Side-chain substitutions in a minibinder against a Ferrimonas lipolytica helix-hairpin-helix protein

The site on this helix-hairpin-helix domain-containing protein from Ferrimonas lipolytica posed a problem of mixed chemistry. Its largely helical surface set alanine and isoleucine beside asparagine, serine, glutamate and lysine, so a binder had to cover nonpolar patches without stranding polar groups that would otherwise bond to water. All structures and outcomes described here were computed, and none was measured.

Target sequence, possibly a single domain of the protein: MSADKGTTTAAVKAPVSATSKAQSSKNRVNINSASATQLANGLTGIGAKKAQAIVEFRSTHGKFKNINELSKVKGIGAELIAKNIERIAL

Starting binder, 64 residues: SEYEEELFMIKTMEETIVLLIKRGKYRAAYELYRQMIRLYGGKPRFKRYLRRFGRKVERLLASQ

Computed backbone of the complex, before any changes:
């Protein structure tokens, strides 16, 4: 009965290198490709209605060319953009 | 018009940069300022405006 490999416990003391993805500032939301759900979950002060407005805007007017074009979406201005600046990707 | 759209975007970027400085996000503020200059800095009709705003940004950042 030797269907299993020999079980010498090699010491696996390999430290798991800590690339924990717990940092929210490194998790950006791509405003040109994210779903409304992803936008609402990933951006502060942007709920379901504003998130849907972002998706509708880019569907109608084309992809955002820069982050500040979010201000063309109703209810999104410089304050919300500044608050989320580190969470937005294009 | 294209001019009015560009001015709207410049004004929005300007307001955003000032808000970022007030929030202590100086790297993000500077990066957005650089983007504004890349997009509009070569357009003669905005040159004086952007130079004036650039001096404001430098003063605000230097006071930090």
């Amino acid at each position: 009965m030797s269907a299993d490999k020999g079980t010498t416990t090699a010491a696996v003391k390999a430290p798991v290198s800590a690339t924990s993805k717990a940092q929210s500032s490194k998790n950006r939301v791509n405003i040109n490709s994210a779903s409304a759900t992803q936008l609402a979950n990933g951006l502060t002060g942007i709920g379901a209605k504003k998130a849907q407005a972002i998706v509708e805007f880019r569907s109608t007017h084309g992809k955002f060319k820069n982050i500040n074009e979010l201000s063309k979406v109703k209810g999104i201005g410089a304050e919300l953009i500044a608050k989320n600046i580190e969470r937005i990707a294009l | 018009s294209e001019y009015e759209e560009e001015l709207f975007m410049i004004k929005t970027m300007e307001e955003t940069i000032v808000l970022l400085i007030k929030r202590g996000k100086y790297r993000a503020a500077y990066e957005l300022y650089r983007q504004m200059i890349r997009l509009y800095g070569g357009k003669p009709r905005f040159k004086r405006y952007l130079r004036r705003f650039g001096r404001k940004v430098e003063r605000l950042l230097a006071s930090q």

In the starting model, the binder's first helix supplied most of the interface. Its Phe8, Met9, Thr12 and Met13 met the target's Asn68, Glu69, Ser71 and Lys72, while its Thr16, Leu19 and Leu20 lay along the target helix running from Ala78 to Ile85. Ala28, in the binder's second helix, also touched target Ile85. A script chose the substitutions, and each variant was built from and compared with the parent, meaning the best design up to that point. Substitutions always refer to binder residues.

(1) Following Leu32→Asn, predicted affinity for the target increased relative to the starting design. Leu32, in the second helix, had only grazed the target's Asn68, whereas the new asparagine formed a hydrogen bond with it. An amide can both donate and accept hydrogen bonds, which probably made it a better neighbor for this polar residue than a hydrocarbon. The gain came even though binder Thr16 lost its packing against target Ile81 and Ala82. This variant became the parent.

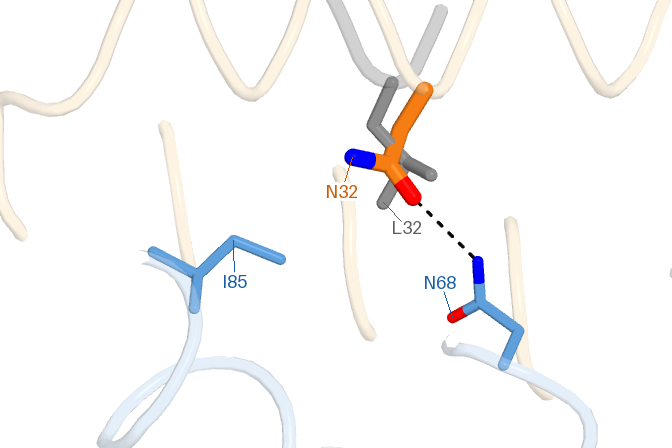
Leu32→Asn near target Asn68 and Ile85, with the old side chain in gray, the new one in orange and target residues in blue. In every panel, a dashed line is a polar contact in that particular model; the text counts only contacts that most of the models share.

(2) Phe8→Ala + Leu19→Met weakened predicted binding. In the first helix, the ring of Phe8 had rested on target Ser71, and alanine kept no stable contact. Met19 touched the same target residues as the leucine: Ala78, Glu79 and Ala82. Elsewhere, binder Thr16 gained packing against target Asn68, and binder Glu15 left target Ala78. Loss of the ring was a plausible cause, although the cost of a more flexible methionine could not be separated from it. The parent was retained.

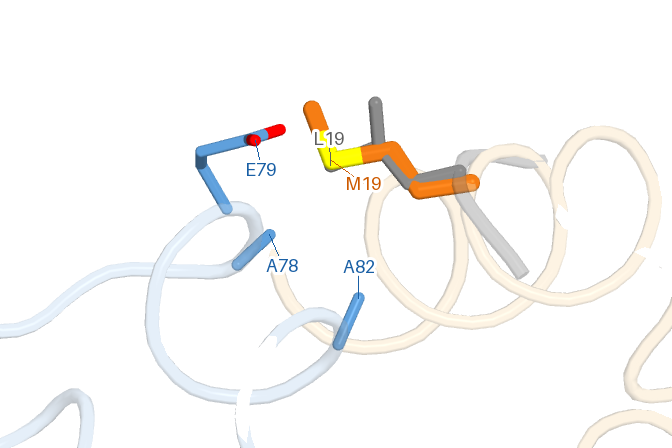
Leu19→Met beside target Ala78, Glu79 and Ala82.

(3) Versus the parent, the Phe8→Trp variant was predicted to be the weaker binder. Tryptophan preserved the contact with target Ser71 and extended to Lys72. The contacts alone did not explain the decline, but they showed that a larger ring touching more of the target was not necessarily an advantage. Phe8 was kept.

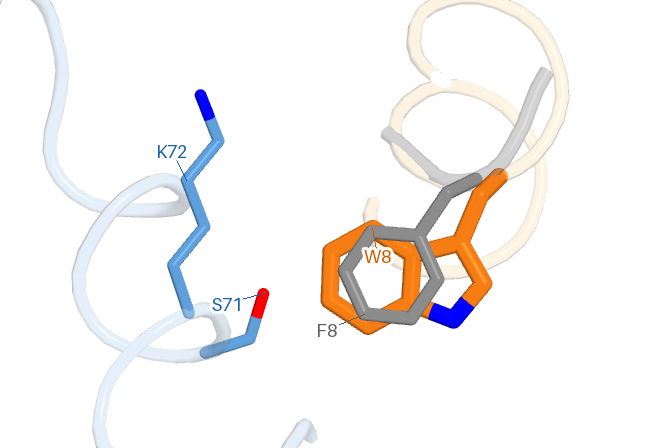
Phe8→Trp with target Ser71 and Lys72, the earlier binder superposed on the new pose.

(4) With Thr16→Val + Tyr30→Lys, the complex was expected to form more readily. In the parent, Thr16 of the first helix had hydrogen-bonded to target Asn68; valine gave up that bond and packed against Ala78 and Ile81. Valine has nearly the shape of threonine, with a methyl in place of the hydroxyl, and so plausibly suited this nonpolar patch. Position 30, in the second helix, had no persistent target contact as either tyrosine or lysine. The visible change was thus at position 16, but neither substitution was tested alone, and an indirect contribution from Lys30 remained possible. Both were carried into the new parent, along with Asn32.

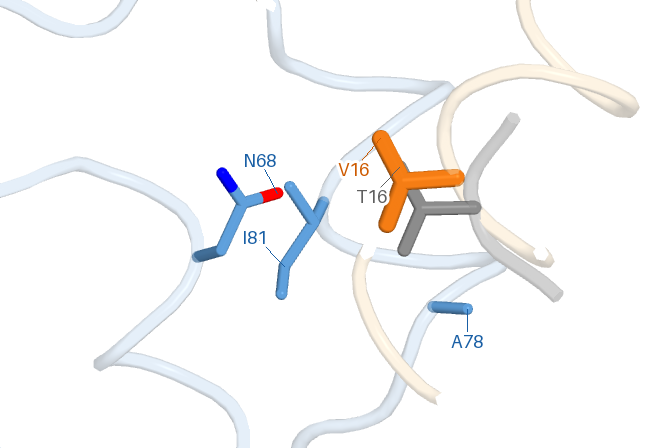
Thr16→Val among target Asn68, Ala78 and Ile81.

(5) Modelled affinity decreased sharply after Thr12→Tyr + Leu19→Ile. Thr12, in the first helix, had both packed against and hydrogen-bonded to target Ser71. Tyrosine lost that bond, spread across Asn68, Ser71, Gly77, Ala78 and Ile81, and bonded to the backbone of Gly77 instead. Ile19 retained the leucine's partners. Meanwhile, binder Phe8, Arg23 and Gln35 lost their packing against target Ser71, Ala82 and Asn66, respectively. These scattered losses suggested that the bulky ring had shifted the binder, though the altered branching at position 19 may also have mattered. Neither substitution was kept.

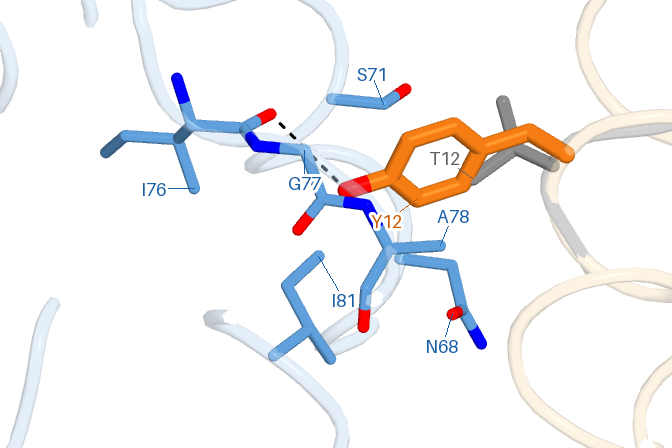
Thr12→Tyr with target Asn68, Ser71, Ile76, Gly77, Ala78 and Ile81.

(6) Phe8→Leu + Leu19→Pro greatly weakened predicted binding. The variant could not be placed on the target with confidence, so no new contacts could be assigned. The parent's Phe8 had covered target Ser71, and its Leu19 had covered Ala78, Glu79 and Ala82. Proline lacks the backbone NH needed for helical hydrogen bonding and may have distorted the main binding helix, but the aromatic ring at position 8 was removed at the same time. The parent stood.

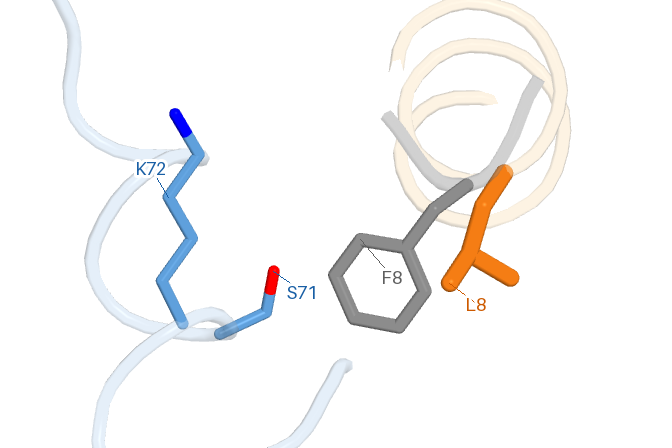
Phe8→Leu near target Ser71 and Lys72, the variant superposed on the earlier design's pose.

(7) The Phe8→Leu + Leu20→Phe variant was probably a much weaker binder than the parent, according to the prediction. Again, no reliable bound arrangement emerged. Leu20, in the first helix, had fitted against target Ala82 and Ile85, where a rigid phenyl ring may have been hard to accommodate. Because Phe8 was also replaced, the decline could not be assigned to position 20, and the pair was discarded.

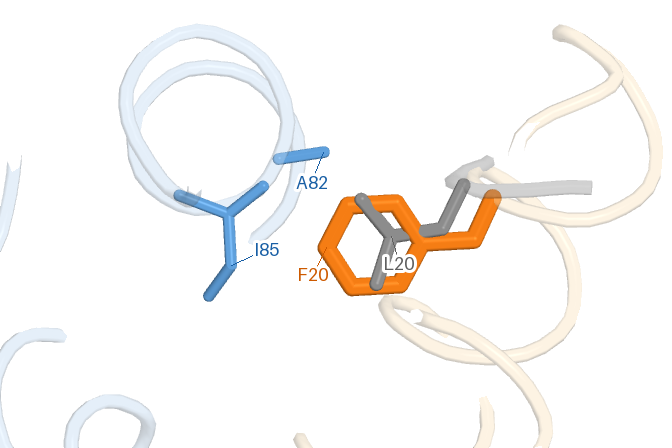
Leu20→Phe beside target Ala82 and Ile85.

(8) After Ile17→Thr + Ala28→Val, the complex was expected to form about as readily as before. Position 17, in the first helix, made no lasting target contact with either side chain. Val28 kept the alanine's contact with target Ile85 and also reached Glu86, while binder Arg23 lost its packing against target Ala82. A slightly larger nonpolar group therefore appeared to be tolerated at position 28, with no net benefit in this pairing. The parent was unchanged.

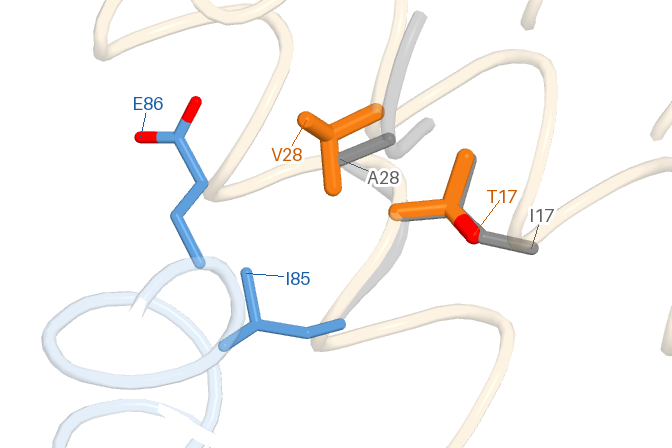
Ala28→Val and Ile17→Thr, shown with target Ile85 and Glu86.

(9) Predicted affinity fell steeply following Phe8→Leu + Leu19→Gln. Leu8 did not maintain the contact that phenylalanine had made with target Ser71, and the hydrogen bond from binder Thr12 to that serine also disappeared. Gln19 still touched target Glu79 and Ala82 but no longer Ala78, whose methyl group offers an amide nothing to bond with. The binder thus seemed to have loosened at both ends of its contact stretch, in proportions that could not be resolved. The variant was set aside.

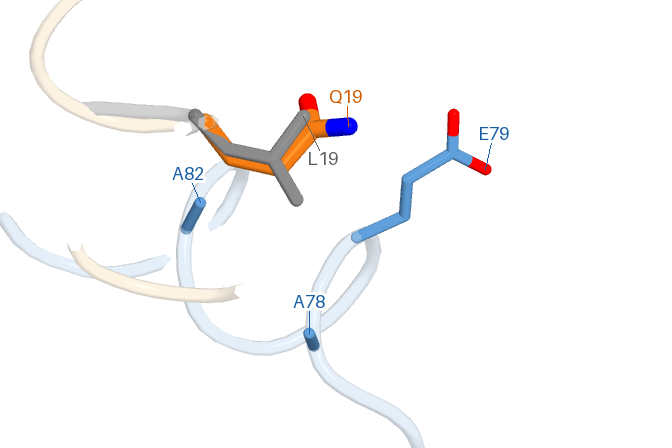
Leu19→Gln with target Ala78, Glu79 and Ala82.

(10) Glu6→Asp left predicted binding essentially unchanged. Neither residue, near the start of the first helix, engaged the target consistently. Shortening a side chain outside the interface while preserving its charge would be expected to matter little. Glu6 remained in the parent.

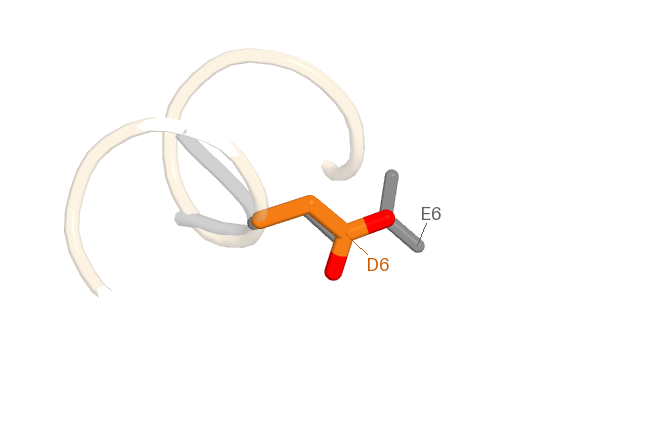
Glu6→Asp, the earlier binder superposed on the new pose, with no target residue near enough to be drawn.

(11) Against the parent, the Thr12→Trp variant was modelled as by far the weaker binder. Like tyrosine in variant 5, tryptophan spanned target Asn68, Ser71, Gly77, Ala78 and Ile81 and forfeited the hydrogen bond to Ser71. Binder Met9 also lost target Glu69 and Lys72, and binder Val16 lost target Ile81. This single substitution showed that a large ring at position 12 was enough for a severe predicted loss, probably because it removed a polar bond and propped neighboring side chains away from their partners. Thr12 was retained.

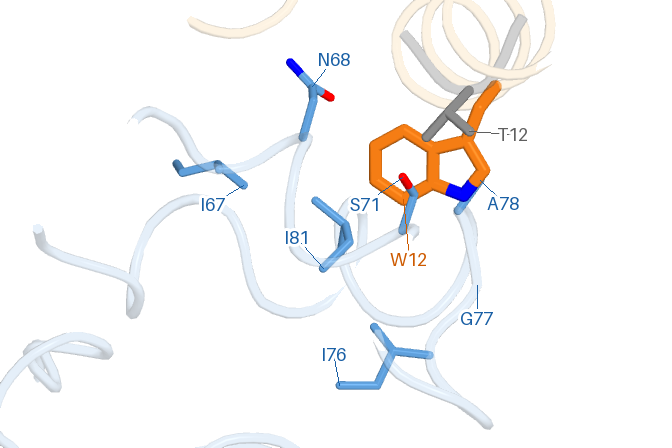
Thr12→Trp surrounded by target Ile67, Asn68, Ser71, Ile76, Gly77, Ala78 and Ile81.

(12) With Glu15→Arg, the complex was predicted to form roughly as readily as the parent's. Both side chains, projecting from the first helix, packed against target Ala78, and arginine added a salt bridge to Glu79. Exposed ion pairs often yield little, because their attraction is offset by lost hydration and side-chain freedom, and that may have applied here. The substitution was not adopted.

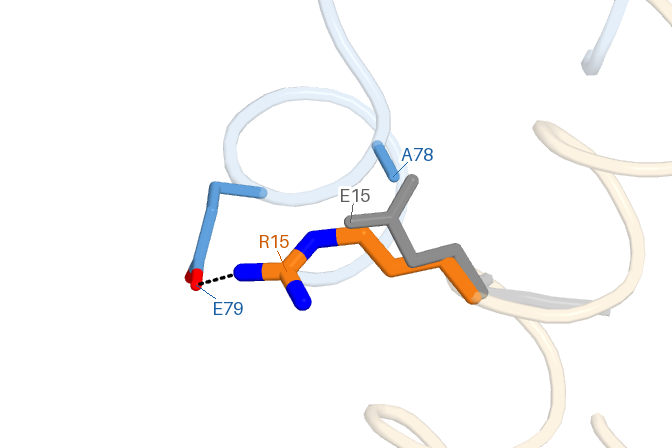
Glu15→Arg beside target Ala78 and Glu79.

(13) Computed affinity was approximately maintained following Met36→Leu. This position in the second helix had no stable target contact before or after. Exchanging one nonpolar side chain for another of similar size apparently disturbed little that mattered to the interface. The parent kept Met36.

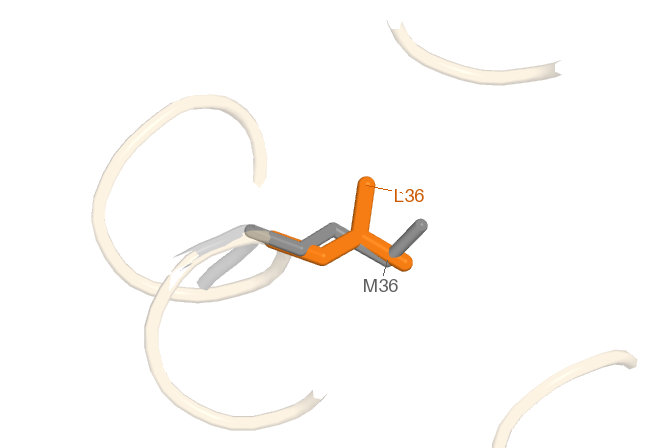
Met36→Leu, with no target residue close enough to appear.

(14) Asn32→Leu weakened predicted binding. Leucine packed against target Asn68 but could not supply the asparagine's hydrogen bond. Binder Val16 gained contact with target Ala82, while binder Arg23 and Ala28 lost target Ala82 and Ile85, respectively. This reversal of variant 1, now in the presence of Val16 and Lys30, supported the inference that Asn68 was better served from this position by a hydrogen-bonding partner than by nonpolar contact. Asn32 stayed.

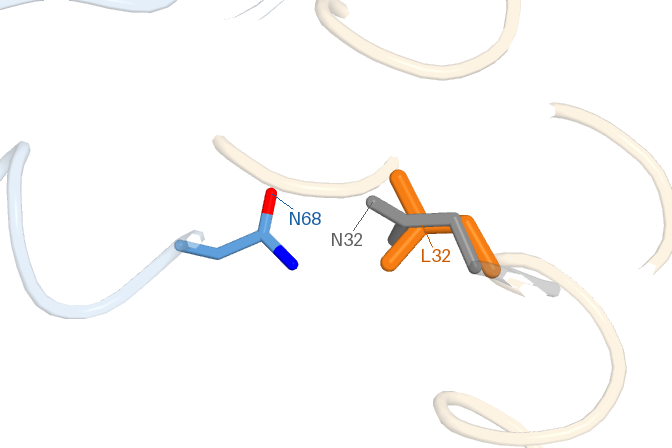
Asn32→Leu next to target Asn68.

(15) The Val16→Tyr variant was predicted to be a far weaker binder than the parent. Valine had sat against target Ala78 and Ile81; tyrosine left Ala78 and touched Ile67, Asn68, Ile81 and Ala82. Binder Met9 lost target Glu69, binder Leu20 lost target Ala82, and the bond between binder Thr12 and target Ser71 broke. Losses on both sides of position 16 suggested that the ring was too large for a space that had accepted threonine and valine. The substitution was rejected.

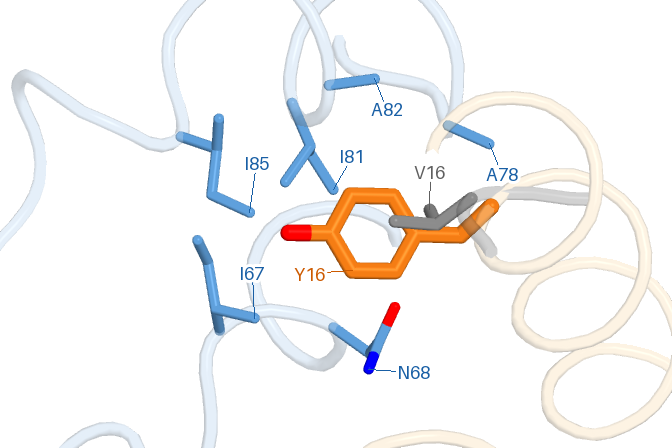
Val16→Tyr among target Ile67, Asn68, Ala78, Ile81, Ala82 and Ile85.

(16) After Met9→Phe, the complex was expected to form much less readily. Met9, in the first helix, had lain across target Asn68, Glu69 and Lys72, and phenylalanine kept Glu69 and Lys72 but lost Asn68. The hydrogen bond from binder Thr12 to target Ser71 and the packing of binder Gln35 against target Asn66 were lost too. A flexible, unbranched methionine could probably follow this surface in a way that a flat ring could not. The parent was retained.

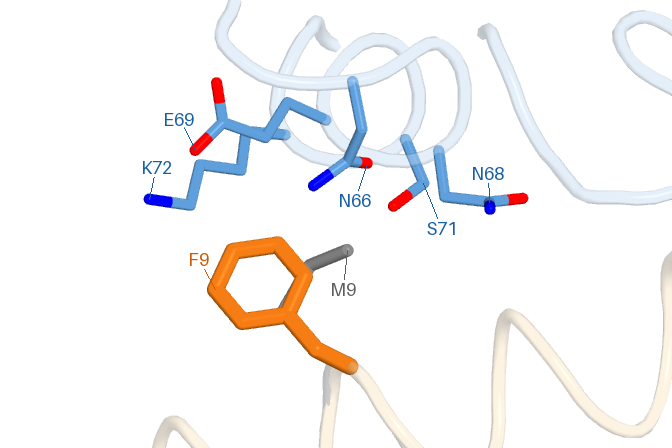
Met9→Phe with target Asn66, Asn68, Glu69, Ser71 and Lys72.

(17) Predicted affinity dropped greatly following Val16→Lys. No dependable model of the complex was obtained, so the lysine's contacts were unknown. In the parent's arrangement, a long, charged side chain would have faced the nonpolar target residues Ala78 and Ile81, in a space that had already accommodated tyrosine poorly. Excess length and the cost of burying a charge were both plausible causes. Val16 was kept.

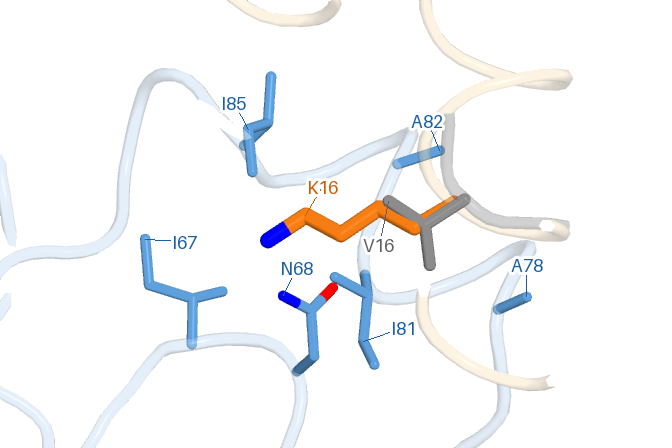
Val16→Lys with target Ile67, Asn68, Ala78, Ile81, Ala82 and Ile85, the variant superposed on the earlier design's pose.

The best design overall was variant 4, carrying Thr16→Val + Tyr30→Lys + Leu32→Asn. It was predicted to bind more strongly than the starting design, and its interface was modelled with confidence.

Final binder sequence: SEYEEELFMIKTMEEVIVLLIKRGKYRAAKENYRQMIRLYGGKPRFKRYLRRFGRKVERLLASQ

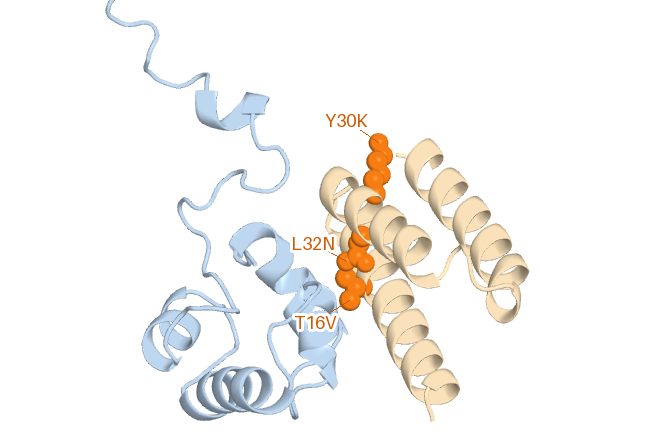
The whole final complex, with the target in pale blue, the binder in pale orange and side chains that differ from the start as orange spheres.

For this target, the predictions favored a closely fitted first helix with compact side chains at its center: a small nonpolar valine at binder position 16 against target Ala78 and Ile81, and threonine at position 12 bonding to target Ser71. From the second helix they favored an amide at position 32 bonding to target Asn68, the one improvement isolated in both directions. They also favored a flexible methionine at position 9 across target Asn68, Glu69 and Lys72, and phenylalanine at position 8 over target Ser71. Leucines at positions 19 and 20 covered the target helix from Ala78 to Ile85, although their replacements were only tested in pairs.

Other contacts in the final model were never varied: binder Met13 on target Asn68, binder Gln35 on target Asn66, and salt bridges from binder Arg23 and Lys25 to target Glu79 and Glu86, respectively, with Arg23 also lying near the like charge of target Lys83. The changes tried at binder positions 6, 15, 17, 28 and 36 made little predicted difference. The predictions argued against aromatic rings at positions 9, 12 and 16, tryptophan at 8, lysine at 16 and leucine at 32, and proline within the binding helix remained suspect. A large side chain that reached more of the target was repeatedly disfavored when its neighbors lost their own contacts.